# Fitting a helical minibinder to SigX

The starting design was an 86-residue minibinder with three helices and a long acidic tail, set against the RNA polymerase sigma factor SigX from Eubacteriales.

Target sequence: MNNSEFELVYQKYAKQLFYFLLKLCGDYDMAEDLAQETFMRAYQSIDSFRGDCRLDVWLCQIGKNLFYNQQRRDDRLAGSDGMEKMPGKENIEEATIRSHMARDVIKQVRTVPEPYQTVFLLRIILEYDYKKIGECYGNSDVWARVVFYRAKNMLQKKLKEELHYEV

Starting binder: MRLSAKEMWDAVDKLKKLFDKVKDDDNFEIFVKEFRKLSKEDREAVMDMIMFIIIKKFFNGPDDDDDDDDEKADKDDDDDDDDDDD

A model of the two together, with the target as the first chain:
């Protein structure tokens, strides 16, 4: 793929990648930085990329790997008890425990192997249907459905074992 | 400037609807505008609540997505059946 073709890829996918990263990390400025870095790394690696539909997957994989690598660094550097488990605002107190669950689920996804990790995130963050996910991998919608259910089961087990959540 | 619970749920509903249409440039610009109105703390809370809704939807059962589509399919086929009866 040459520079002109890559510029078309950027124009087509930049906003979607940003939304994916924004939901993944929850921070506008971080999502912008991750999106820029993702496209830089994709450009450097584009000669080794091949399929059409898999481009969505490839970009999301680069971006999520950058996010999870940074998250691991932050965990090691801080020794951290995590990001502020501050008391939630009174206005949303009833949802505070459940919103912490969502953040913990997203964090646990980094422990799930591929293709389960990426398929799970495509399904929940971009809300791709199983047909589209299958197309991204050169597979059927049935394959995508099985992969997603297995990813969900892996996550439920990890959440129960490590965080004592019952999802 | 902290949002009330009602304002928080209104923001969650509005921003989630904008996420559902990520390819539309107008919705992207509206999303950015609305999201930037929130304080940093409210942004985090709203995003967590949005993600909770999405994750709960997919963890309630594998068929929750199909239920919406099934309901549509049942309702949209009425016109052909009526023609056959007449």
């Amino acid at each position: 793929m040459n520079n002109s073709e890559f510029e078309l890829v950027y124009q087509k996918y930049a906003k979607q990648l940003f939304y994916f990263l924004l939901k993944l990390c929850g921070d506008y400025d971080m999502a912008e930085d991750l999106a820029q870095e993702t496209f830089m790394r994709a450009y450097q690696s584009i000669d080794s990329f091949r399929g059409d539909c898999r481009l969505d997957v490839w970009l999301c994989q680069i971006g999520k790997n950058l996010f999870y690598n940074q998250q691991r660094r932050d965990d090691r550097l801080a020794g951290s008890d995590g990001m502020e488990k501050m008391p939630g605002k009174e206005n949303i107190e009833e949802a505070t425990i459940r919103s912490h669950m969502a953040r913990d689920v997203i964090k646990q996804v980094r422990t799930v192997p591929e293709p389960y990790q990426t398929v799970f995130l495509l399904r929940i963050i971009l809300e791709y249907d199983y047909k589209k996910i299958g197309e991204c991998y050169g597979n059927s919608d049935v394959w995508a459905r099985v992969v997603f259910y297995r990813a969900k089961n892996m996550l439920q087990k990890k959440l129960k074992e490590e965080l004592h959540y019952e999802v | 400037m902290r949002l009330s619970a009602k304002e928080m749920w209104d923001a969650v509903d509005k921003l989630k609807k904008l996420f559902d249409k990520v390819k539309d440039d107008d919705n992207f610009e509206i999303f950015v505008k609305e999201f930037r109105k929130l304080s940093k703390e409210d942004r985090e809370a709203v995003m967590d609540m949005i993600m909770f809704i999405i994750i709960k939807k997919f963890f309630n059962g594998p068929d929750d997505d199909d239920d919406d589509d099934d309901e549509k399919a049942d309702k949209d086929d009425d016109d052909d059946d009526d023609d056959d009866d007449d």

All structures and binding changes described here were computed by a prediction model rather than measured.

The binder's first two helices lay against the target's N-terminal region, where binder F19, F28, F31 and F35 covered a patch around target Y19, L22, K23 and Y28. Along helix 3, binder D48 formed a salt bridge with target R103, while binder I55 met target A102, V105 and I106. Farther along, binder F58 rested against target R123, I124 and F148, and binder F59 against target F120, K152, Q156 and V167.

Each round applied a pair of script-chosen replacements to the parent sequence, the best design up to that point.

## Helix 2 and the edges of the interface

Round 1 tried A5N/P62V, which was predicted to come out level with the parent sequence. Binder N5 grazed target A95, while V62 lost the proline's faint contacts with target Y130 and Y149. Both positions seemed peripheral, and the parent stayed, as it did after any tie.

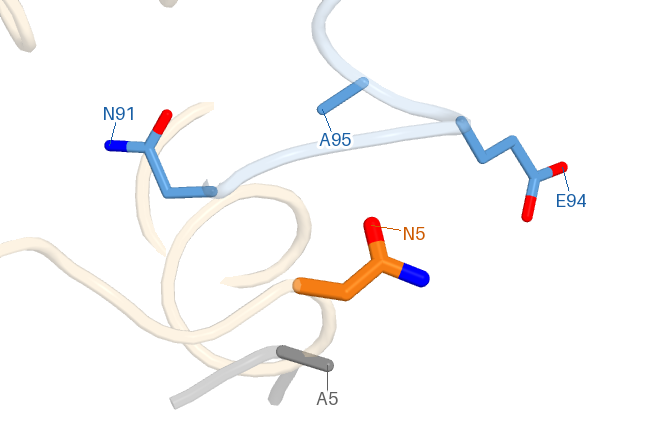
Binder A5N near target N91, E94 and A95, with the old side chain gray, the new one orange and target residues blue. The close-ups each come from a single predicted structure, whose polar contacts are dashed; the description keeps to bonds found in a majority of the models.

In round 2, F28L/P62H left predicted binding about as it was. The smaller binder L28 gave up the ring's contacts with target K15, F18 and Y19, and H62 only brushed target Y149. The binder shifted and brought its F59 against target L155, which may have offset the loss.

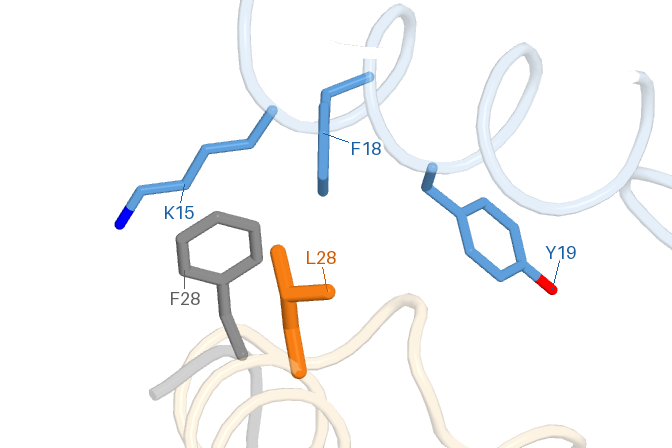
Binder F28L beside target K15, F18 and Y19.

With N27R/E41Q in round 3, binding was expected to be essentially untouched. Binder position 27 made no lasting contact either way. Q41 lost the glutamate's backbone hydrogen bond with target K89, suggesting that this link mattered little.

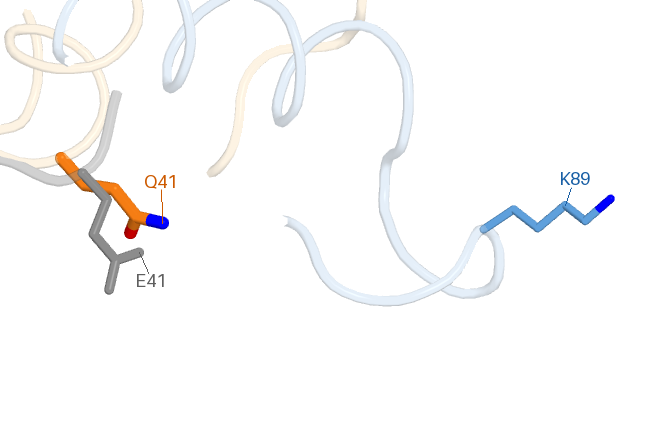
Binder E41Q beside target K89.

For round 4's F28I/F35Y variant, the modelled interface bound much as before. Binder position 28 again lost its contacts, while Y35 traded packing against target L22 and Y28 for a hydrogen bond to the backbone of target G26. In the shifted complex, binder W9 reached target R98 and I55 left target A102, so gains and losses may have balanced.

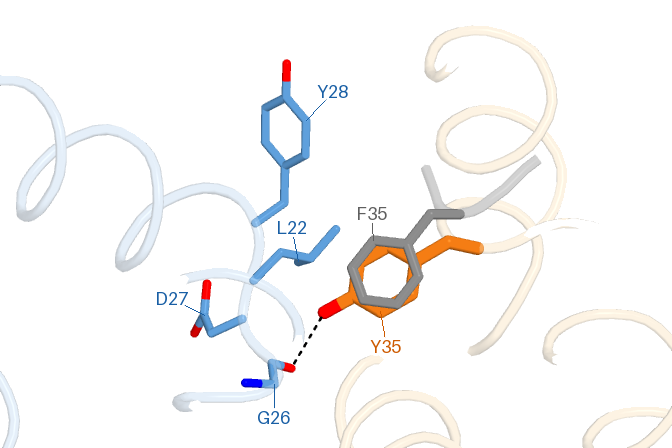
Binder F35Y among target L22, G26, D27 and Y28.

## The hydrophobic faces of the helices

Round 5's S4A/F59V variant, according to the prediction, bound worse than the parent and was dropped. Binder S4 had no stable contact, whereas F59 had lain against target F120, K152, Q156 and V167. Valine was plausibly too short to fill that space, though the variant could not be placed reliably.

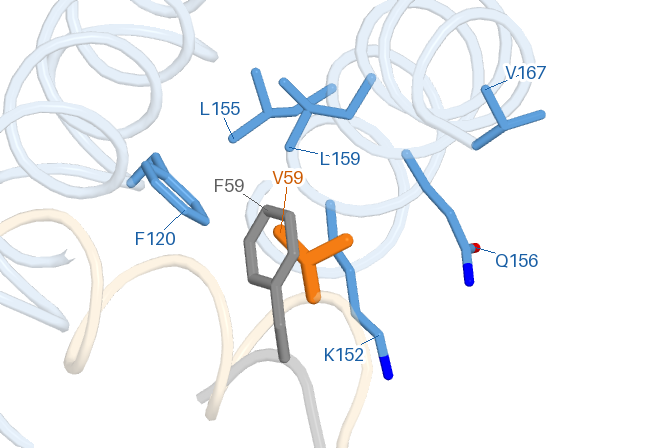
Binder F59V with target F120, K152, Q156 and V167.

Round 6 brought F52Q/F58Y, computed to finish roughly even with the parent, which was retained. Binder Q52 only skimmed target R98, where the ring had rested. Y58 left target F148 but gained a hydrogen bond to target E127, a natural partner for its hydroxyl. The binder also moved, gaining some contacts along helix 3 and losing others.

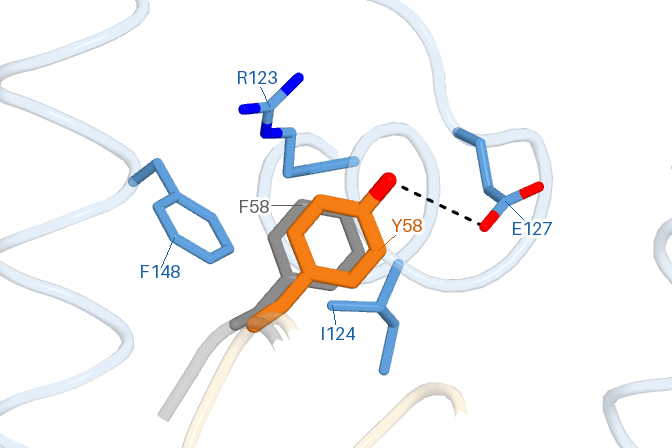
Binder F58Y among target R123, I124, E127 and F148.

In round 7, F31N/F35L weakened predicted binding and was set aside. Both binder rings had covered target L22, and F35 also met target Y28. A polar asparagine and a smaller leucine probably covered this nonpolar patch poorly, but no dependable arrangement emerged to show it.

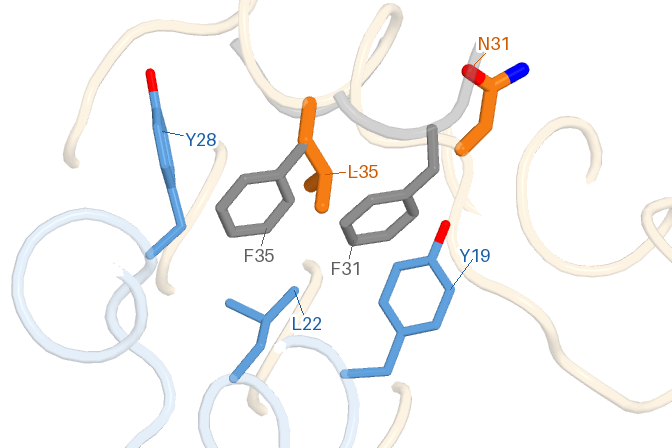
Binder F31N/F35L with target Y19, L22 and Y28.

With round 8's F19Y/I55V, binding was expected to be compromised, so the parent stood. Binder F19 had touched target Y19 and K23, and I55 had sat against target A102, V105 and I106. The variant's placement was uncertain, and either the added hydroxyl or the shortened hydrophobic side chain could have been responsible.

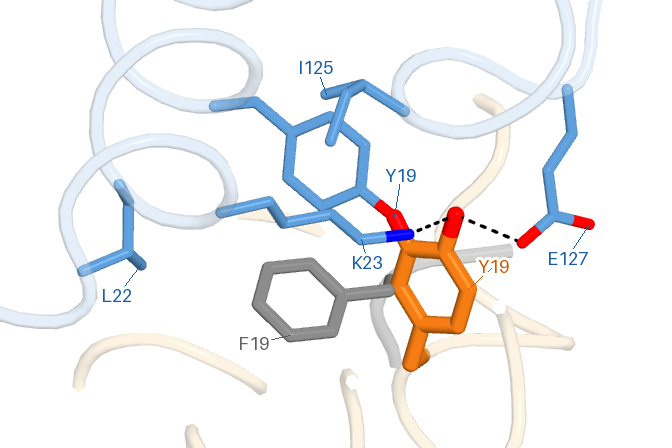
Binder F19Y with target Y19, L22, K23, I125 and E127.

## The start and middle of helix 3 and their neighbours

For E41R/A45G in round 9, the modelled interface bound about the same, leaving the parent in place. Binder position 41 again lost its link to target K89, and position 45 swapped a glancing contact with target I92 for one with S99. Elsewhere, binder R36 gained a hydrogen bond to target Y28.

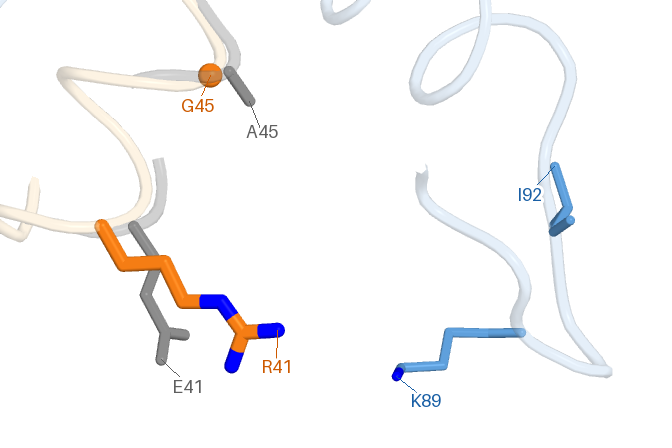
Binder E41R/A45G near target K89 and I92.

Round 10's F19M/D48A variant was predicted to bind better than the parent, and it became the new parent sequence. Binder M19 kept the contacts with target Y19 and K23. A48 still touched target S99 but gave up the salt bridge to target R103, and the binder resettled with its M51 against target I125. A flexible methionine and a small alanine may have let the helices seat better, although neither was tested alone.

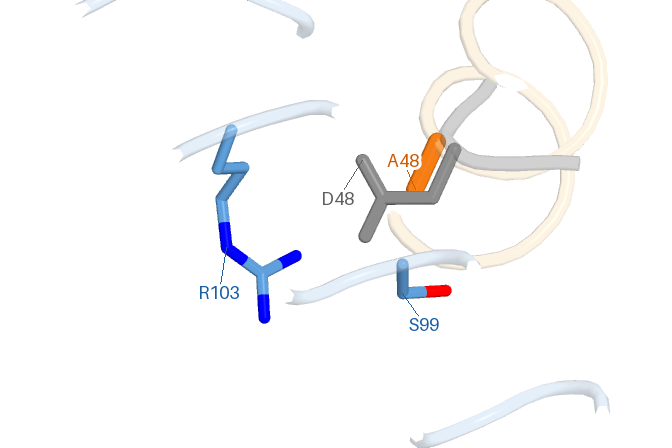
Binder D48A beside target S99 and R103.

Round 11 tried F31W/F52L, which came out far behind the parent in the prediction and was discarded. Binder F31 had fitted against target Y19 and L22, and F52 against target R98 and M101. Tryptophan may have crowded one site while leucine reshaped the other, but the model offered no trustworthy complex to inspect.

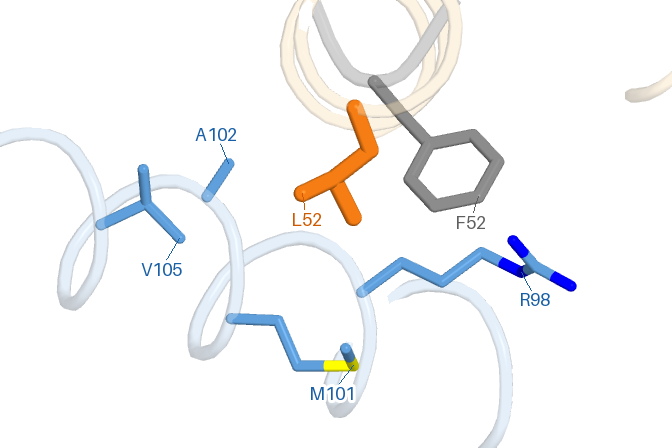
Binder F52L with target R98, M101, A102 and V105.

In round 12, V22L/F52L reduced computed binding and was not kept. Binder L22 held target Y19 but lost target Q16. L52 moved from target R98 and M101 to A102, and binder K56 ended up near the likewise positive target R98. Repulsion may have contributed. Loss of the ring seemed an incomplete explanation, since Q52 had been tolerated in round 6.

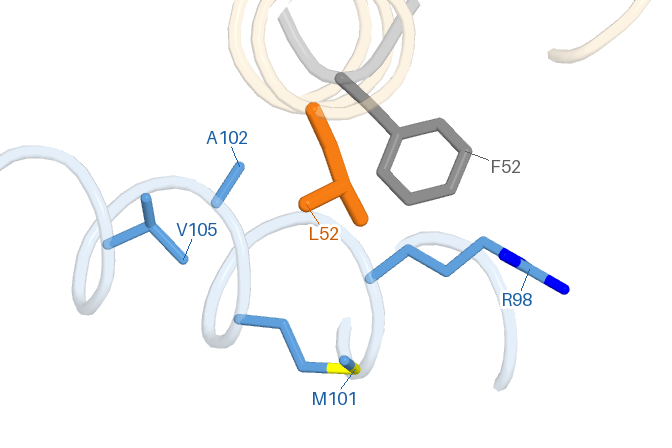
Binder F52L beside target R98, M101, A102 and V105.

## Around target E127 and the end of helix 3

With D20R/D63S in round 13, binding was expected to be largely unaffected, and the parent remained. Binder R20 turned a like-charge encounter with target E127 into a salt bridge, while position 63 stayed out of contact. The contacts did not explain why better charge pairing brought no gain.

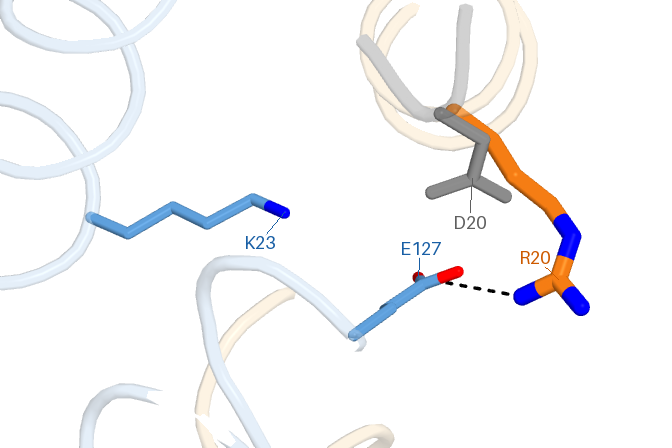
Binder D20R near target K23 and E127.

For round 14's I54L/F59Y variant, the modelled interface bound far better, and both replacements were carried forward. Binder L54 kept target I124 and exchanged target K23 for E127. Y59 retained target F120, K152 and V167 but lost L155, Q156 and L159. As the binder shifted, its V22 reached target K15 and its F35 met target L22. Better overall seating was a possible cause, but the contacts alone did not account for so large a gain.

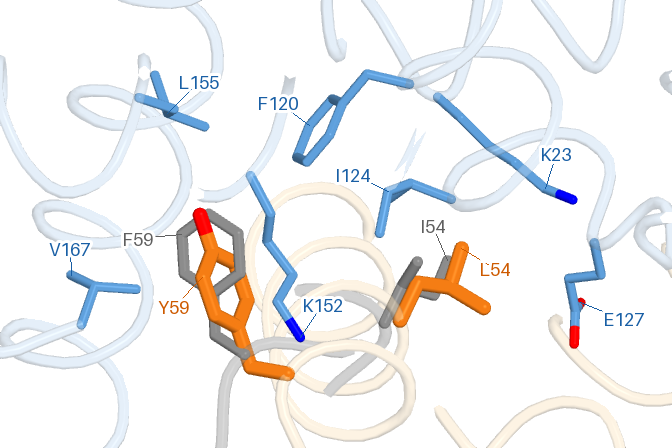
Binder I54L/F59Y among target K23, F120, I124, E127, K152 and V167.

Round 15 revisited F52Q/F58Y, and according to the prediction the variant bound better than the parent, which it replaced. Binder Q52 gave up the ring's contacts with target R98 and M101, only brushing S99 and A102. Y58 stayed against target R123, I124 and E127 and added a hydrogen bond to E127, while a shift brought binder Y59 onto target V105. The same pair had made the same hydrogen bond without benefit in round 6, so its value apparently depended on the replacements adopted since.

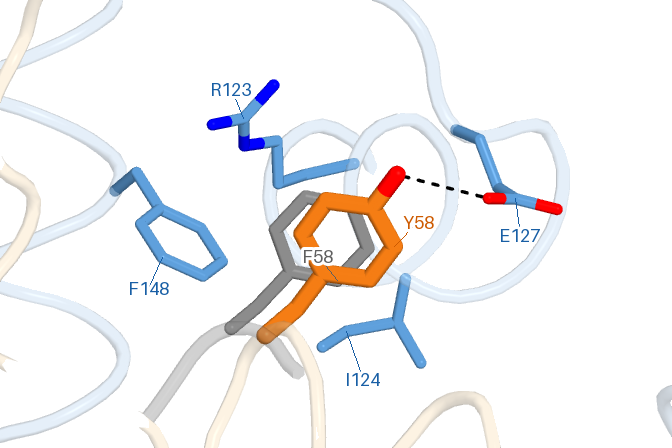
Binder F58Y with target R123, I124, E127 and F148.

## What SigX wants from a binder

The best design carried F19M/D48A/F52Q/I54L/F58Y/F59Y. It had a confidently modelled interface and was predicted to bind far better than the start.

Final binder: MRLSAKEMWDAVDKLKKLMDKVKDDDNFEIFVKEFRKLSKEDREAVMAMIMQILIKKYYNGPDDDDDDDDEKADKDDDDDDDDDDD

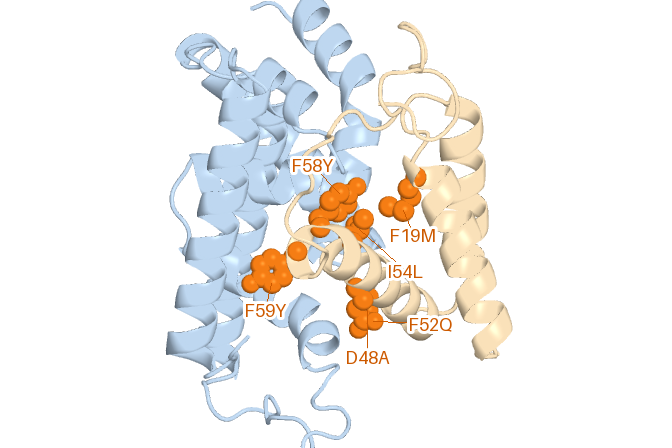
The whole final complex, with the target pale blue, the binder pale orange and side chains that differ from the start as orange spheres.

The predictions favored hydrophobic cover over two target regions. Around target Y19, L22, K23 and Y28, that meant methionine at binder positions 19 and 47 and phenylalanine at 31 and 35, while the ring at 28 appeared more dispensable. Along helix 3, binder M51 and I55 supplied nonpolar contacts, leading to L54 and two tyrosines. Binder Y58 offered a ring for target R123 and I124 and a hydrogen bond for target E127, and Y59 lay against target V105, F120 and K152.

They also favored a small alanine at binder position 48, paired with M19, and a polar glutamine at 52, paired with Y58 once the other replacements were present. Salt bridges were a poor guide, since one was lost in an improved design and another was added without benefit.

Because replacements came in pairs, individual blame remained uncertain. Still, the predictions argued against variants that shrank binder position 59 to valine, put asparagine or tryptophan at 31, placed leucine at 52, or combined tyrosine at 19 with valine at 55.